# Substitutions in a minibinder against an OmpH family protein

The target was an OmpH family outer membrane protein from Negativicutes, and the binder was a helical minibinder of 69 residues.

Target sequence: MKKLIATLMTAATLTFGVSATTFAAPQATTATTATVAYINTQVILSSYPGIENIAKEISDKQIALQNSFNEQAKTLDEQARQDLQVKLNKELAEFENSKMEPVQKAIGKAIEKVAKANKVDSIVNSNMMVFGGKDLTDEVVKSLK

Starting design: SEPAKFALFIIKPVTLMFIKAGATREFLENDLDQSMDDYMAKYGGDPEDRAMGEKLYAELTAEIEAASN

Folding the sequences together gives this model.
Amino acid sequence: MKKLIATLMTAATLTFGVSATTFAAPQATTATTATVAYINTQVILSSYPGIENIAKEISDKQIALQNSFNEQAKTLDEQARQDLQVKLNKELAEFENSKMEPVQKAIGKAIEKVAKANKVDSIVNSNMMVFGGKDLTDEVVKSLK
Amino acid sequence: SEPAKFALFIIKPVTLMFIKAGATREFLENDLDQSMDDYMAKYGGDPEDRAMGEKLYAELTAEIEAASN
């Protein structure tokens, strides 16, 4: 039985850039309603300039670490092989994070810029919108190019 | 296949970003299940691509479990 997961693009919307909703517009009249927009995170990331090169770099690193494991493991007992796998998995994760951190920051800044330009109060992932809201996905992608 | 590998490369960091942002367990599980359903509909006919997807699904499910406990 499959579980359903509602997507929330929280890393990009919560990367403190969306806190730009602290914009200090006067509230002299109280008839203001919050403006909510949405984005598709997978589309933005897959459209990020150079993302395919980053994917290749990570794939190459994974292959190199697998080859290193295969060579080193030949002379190791089971516990030492396990320890090596943990070490190399950690090294791969750190490499992935180092390559993805600039991407995440750039996307967060692009979302903040587009949100300010469109005067929206918050942005959610597209699959959370049952009705209404403005789709800002293409504007974010354009801002990254 | 290369298109399948790229699709999983996109799914993984997006799911990890939601985990780091503190999304609820129900939210994370629903998002991952939807992403993997879409992946398997497109690539699941190939045994190697299906196996890669199943491996990532298990890994990310474990990450969600660890973050929720």

The site was largely helical, with the target's hydrophobic Leu45, Ile51, Ala55, Ile58 and Met100 lying among polar residues such as Gln42, Ser46 and Glu96. The starting binder met it mainly through helix 1. All structures were computed, and each effect was judged from a prediction model's interface score, with nothing measured experimentally.

## Helix 1 and the neighbouring helix 2

The first variant changed binder Ala21 to Tyr, at a helix 1 position with no stable target contact. It was far inferior by the score. The model could no longer place the binder reliably, perhaps because the large ring did not fit, although the contacts offered no explanation.

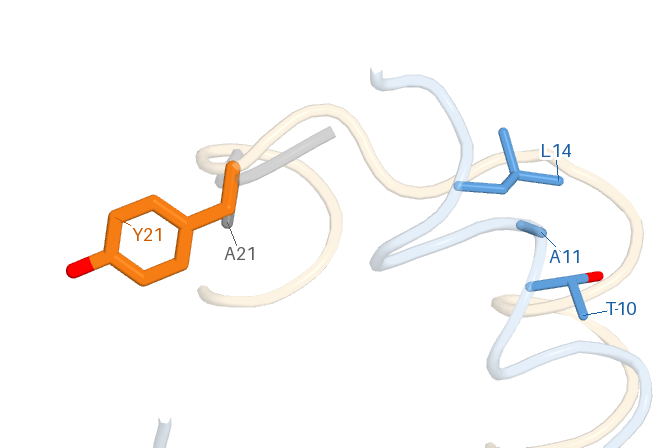
Ala21 to Tyr with target Thr10, Ala11 and Leu14, showing the old side chain in gray, the new one in orange and target residues in blue. Only one of the repeated predictions is pictured each time, with dashes for its possible hydrogen bonds; the discussion ignores those that don't recur across predictions.

Binder Phe9, which lay against target Ile51, Ala55, Ile58 and Met100, was changed to Leu. The substitution was predicted to be severely damaging, and no dependable binding mode emerged. Leucine is also hydrophobic, so the patch probably needed the reach or flat shape of the ring.

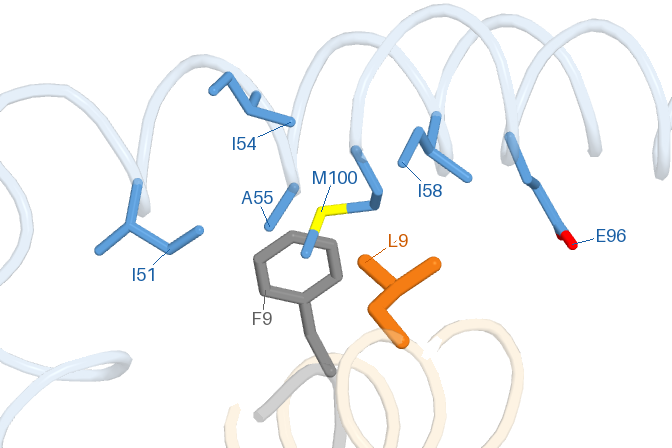
Phe9 to Leu among target Ile51, Ala55, Ile58 and Met100.

In helix 2 of the binder, Leu32 to Phe replaced a residue that had no lasting contact with the target. The predicted effect was negative. Phenylalanine made no such contact either, but the binder shifted, possibly because the ring altered the packing of its own helices.

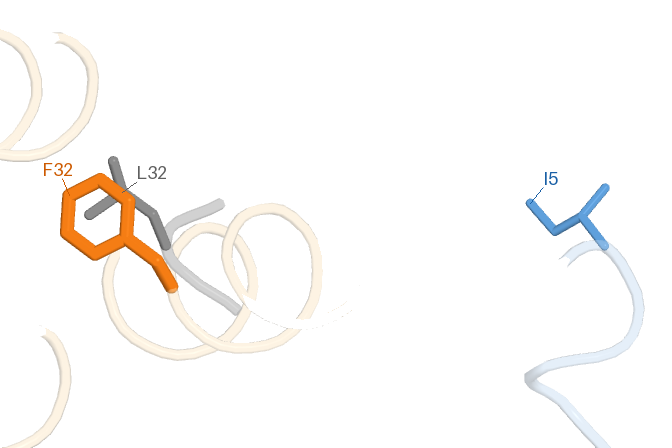
Leu32 to Phe, with target Ile5.

Phe9 to Gln put an amide in place of the binder ring that covered target Ile51, Ala55, Ile58 and Met100. Predicted affinity decreased sharply, and the binder's placement became uncertain. A polar group was probably poorly suited to burial among these hydrophobic residues.

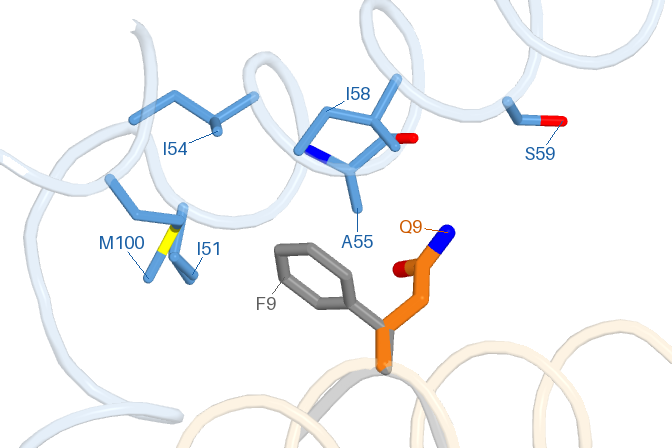
Phe9 to Gln, overlaid on the earlier pose, with target Ile51, Ala55, Ile58 and Met100.

Binder Ile10, resting on target Gln42, Leu45 and Ser46, was shortened to Ala. This variant was expected to be a much weaker binder. It had no reliable pose, likely because a methyl group could not fill the space that isoleucine had occupied.

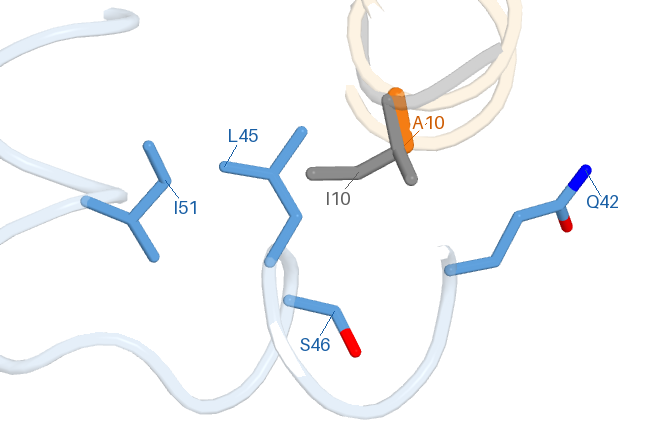
Ile10 to Ala, overlaid on the earlier pose, with target Gln42, Leu45 and Ser46.

Leu32 to Trp introduced an indole where the binder's leucine had not consistently met the target. The variant was inferior by the score. Tryptophan gained no lasting contact, and its bulk may have been awkward within the binder.

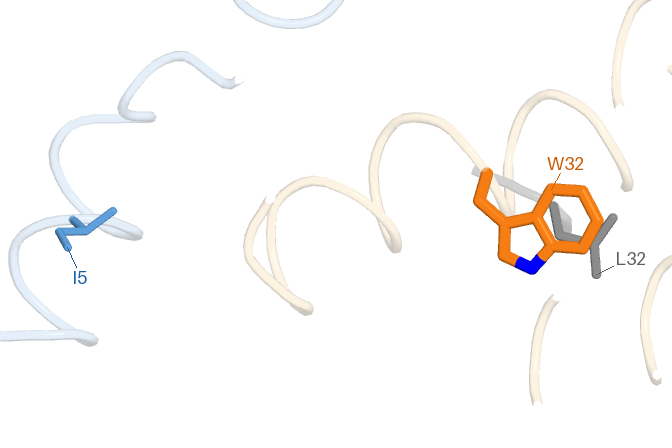
Leu32 to Trp, with target Ile5.

The same noncontacting binder residue, Leu32, was then changed to His. The predicted effect was strongly negative, leaving the complex poorly defined. Target contacts did not explain why all three rings lost to leucine, but the binder's own packing may have preferred an aliphatic side chain.

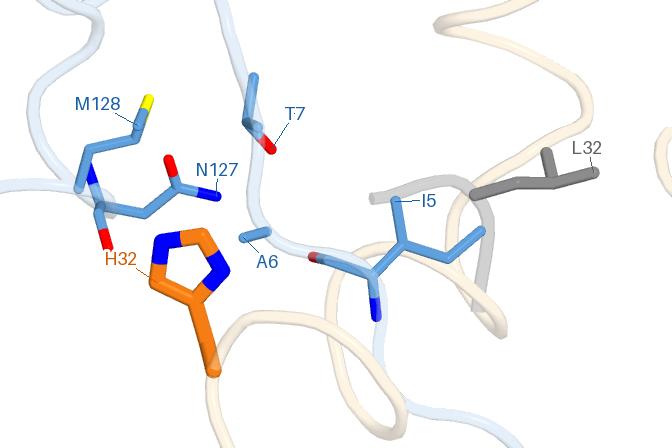
Leu32 to His, overlaid on the earlier pose, with target Ile5, Asn127 and Met128.

Glu29 to Val removed a charge from binder helix 2, at another position without a stable target contact. This was predicted to be advantageous, and the variant replaced the starting sequence as the working design. Valine did not engage the target steadily either, so the cause was unclear and presumably indirect.

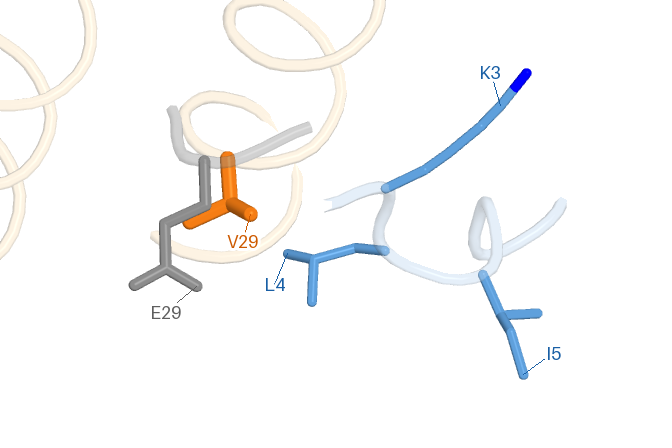
Glu29 to Val, with target Lys3, Leu4 and Ile5.

## The hydrophobic face and its surroundings

With Val29 in place, binder Phe6 was changed to Tyr. The original ring sat against target Ser46, Ile51, Glu52 and Ala55. A large decrease in predicted affinity followed, with no trustworthy pose. The added hydroxyl may have lacked room or a hydrogen-bond partner.

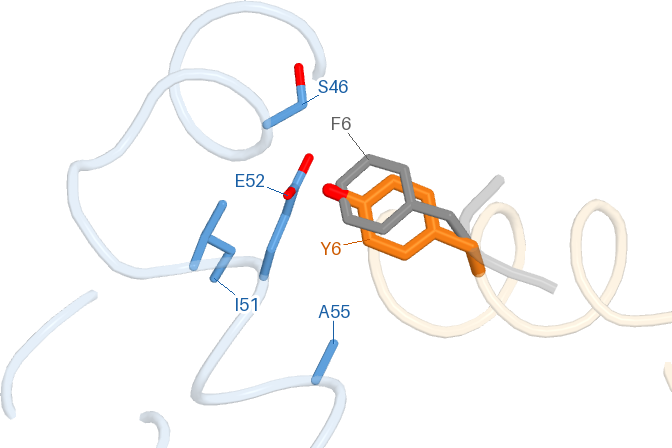
Phe6 to Tyr among target Ser46, Ile51, Glu52 and Ala55.

Phe9 to Tyr added a hydroxyl to the binder ring that, in the working design, touched target Ile51, Ile54, Ala55, Ile58 and Met100. By the score it was far inferior, and the model did not settle on a complex. Together with the Leu and Gln variants, this suggested that the patch favored a side chain both large and wholly nonpolar.

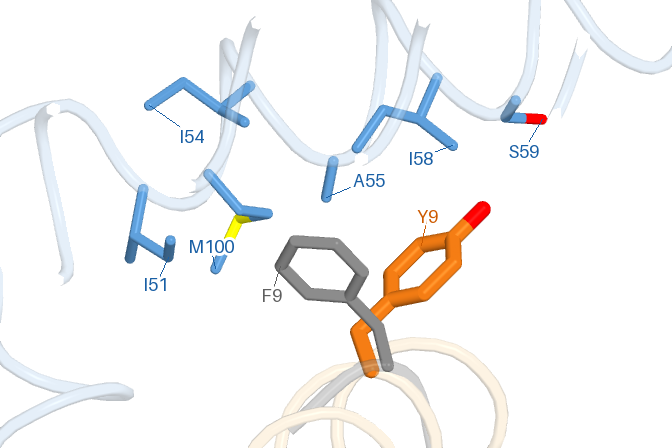
Phe9 to Tyr, overlaid on the earlier pose, with target Ile51, Ile54, Ala55, Ile58 and Met100.

Binder Asp31, hydrogen-bonded to target Asn127 from helix 2, was changed to His. The substitution was predicted to be highly damaging, and no new contacts could be assigned with confidence. The compact carboxylate probably accepted a hydrogen bond in a geometry that histidine could not reproduce.

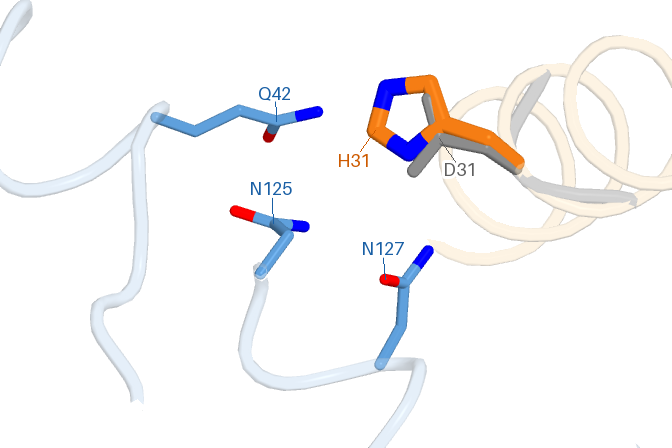
Asp31 to His, overlaid on the earlier pose, with target Gln42, Asn125 and Asn127.

Tyr57 to Lys altered a residue in binder helix 3 that only grazed target Met1 and Lys2. It was predicted to be tolerated, with essentially no change, and was not carried forward. The pose moved and lysine found no steady partner, suggesting that the glancing contact had contributed little.

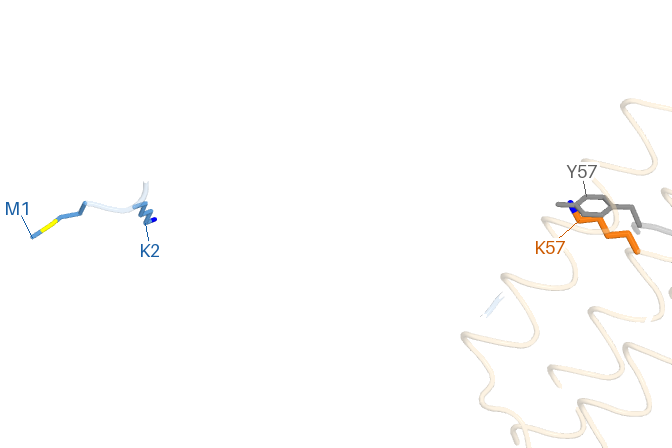
Tyr57 to Lys, with target Met1 and Lys2.

Phe6 to Leu exchanged the binder ring beside target Ser46, Ile51, Glu52 and Ala55 for a branched side chain. The result was expected to be a far weaker binder and could not be positioned confidently. Since tyrosine had also fared badly, this surface seemed to select for phenylalanine's particular size and shape.

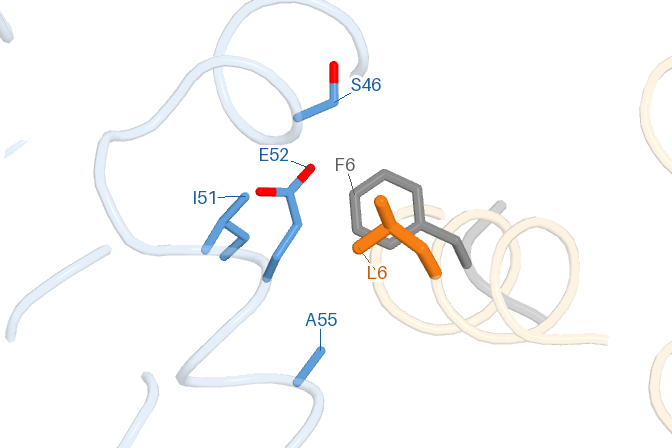
Phe6 to Leu among target Ser46, Ile51, Glu52 and Ala55.

Next, binder Ile10 was changed to Tyr where it met target Gln42, Leu45 and Ser46. The predicted effect was strongly negative, and no convincing pose remained. Tyrosine was plausibly too bulky for a space that alanine had underfilled.

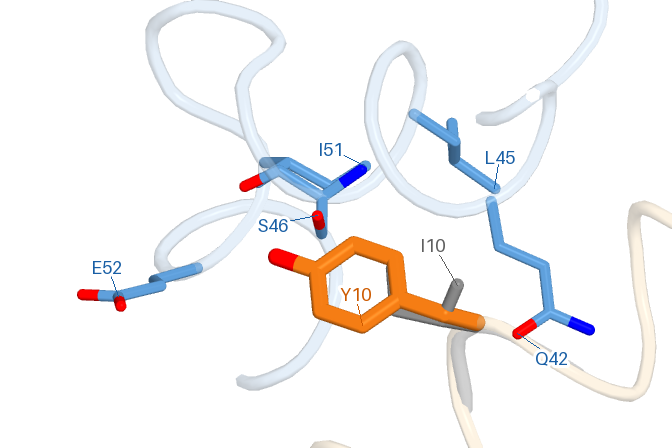
Ile10 to Tyr, overlaid on the earlier pose, with target Gln42, Leu45 and Ser46.

## Around target Glu96 and the loop after binder helix 1

Leu16 to Arg placed a positive charge on binder helix 1, where leucine had made no persistent target contact. Predicted affinity increased, and Arg16 joined Val29 in the working design. Arginine formed a salt bridge with target Glu96, the partner of binder Lys12 in the starting design. Its length and charge likely let an unused position engage that carboxylate.

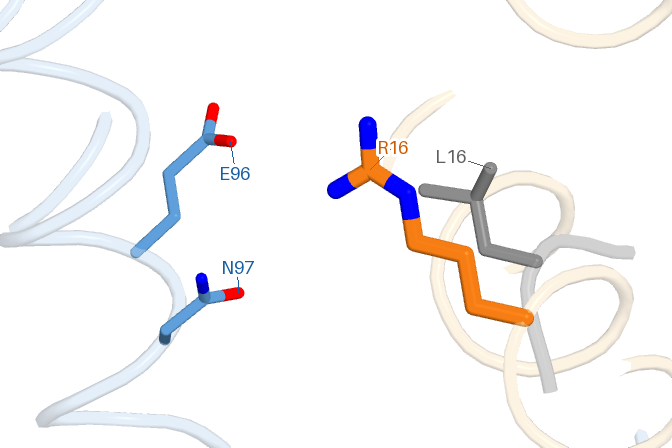
Leu16 to Arg, with target Glu96 and Asn97.

Binder Pro13, which lay within helix 1 against target Leu45 and Met100, was changed to Gln. This variant was far superior by the score and became the working design. Glutamine kept those contacts and added a hydrogen bond to target Glu96. Farther along the helix, binder Met17 now packed against target Ile107, and binder Lys20 hydrogen-bonded to target Gln104. Proline lacks a backbone NH and tends to bend helices, so its removal may have seated this stretch better. The variant could not separate that effect from the new side-chain bond.

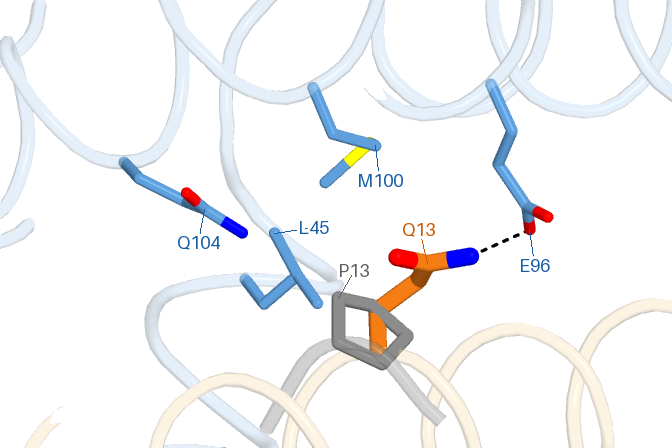
Pro13 to Gln, with target Leu45, Glu96, Met100 and Gln104.

Thr24 to Ser removed a methyl group from a binder loop residue with no regular target contact. The predicted effect was neutral, and the working design kept threonine. Serine likewise formed no lasting contact, so the methyl probably mattered little to the interface.

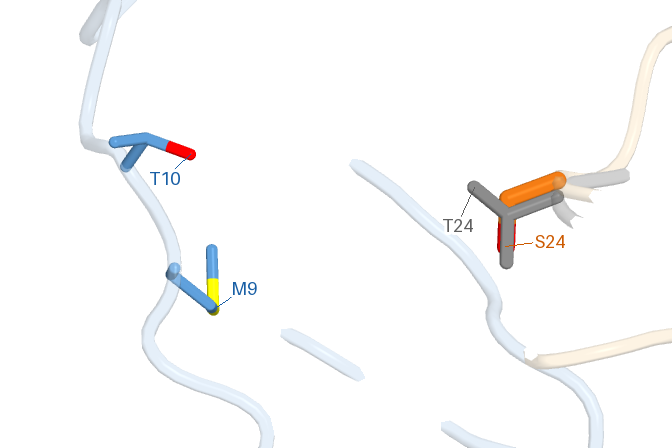
Thr24 to Ser, with target Met9 and Thr10.

## The whole interface

The best design combined Glu29 to Val, Leu16 to Arg and Pro13 to Gln. It was far superior to the start by the score, and its interface was predicted with confidence.

Final design: SEPAKFALFIIKQVTRMFIKAGATREFLVNDLDQSMDDYMAKYGGDPEDRAMGEKLYAELTAEIEAASN

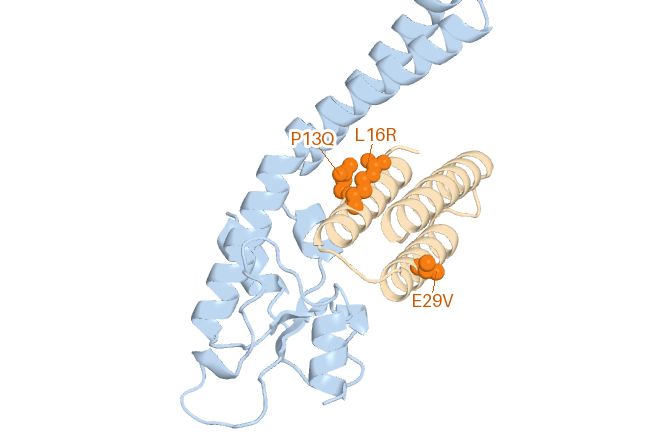
The final complex, with the target in pale blue, the binder in pale orange and the side chains that differ from the start as orange spheres.

The predictions favored a binder whose first helix carried a closely fitted hydrophobic face: Phe6 against target Ile51 and Ala55, Phe9 reaching target Ile58 and Met100, and the medium-sized, branched Ile10 against target Leu45. Binder Val14, Met17 and Phe18 extended this face in the final model, though none was varied.

Beside that face, the predictions favored positive charges and hydrogen-bond donors around target Glu96, supplied by binder Lys12, Arg16 and Gln13, with glutamine much preferred to proline. On helix 2 they favored Asp31 as the partner of target Asn127, and Val29 and Leu32 for reasons the contacts did not reveal. Binder Phe27 against target Met128 and binder Ser35 bonded to target Gln42 persisted from the start but went untested.

The substitutions to avoid, by these predictions, were those that made binder positions 6, 9 or 10 smaller, bulkier or more polar, replaced Asp31 with histidine, or put rings at positions 21 and 32.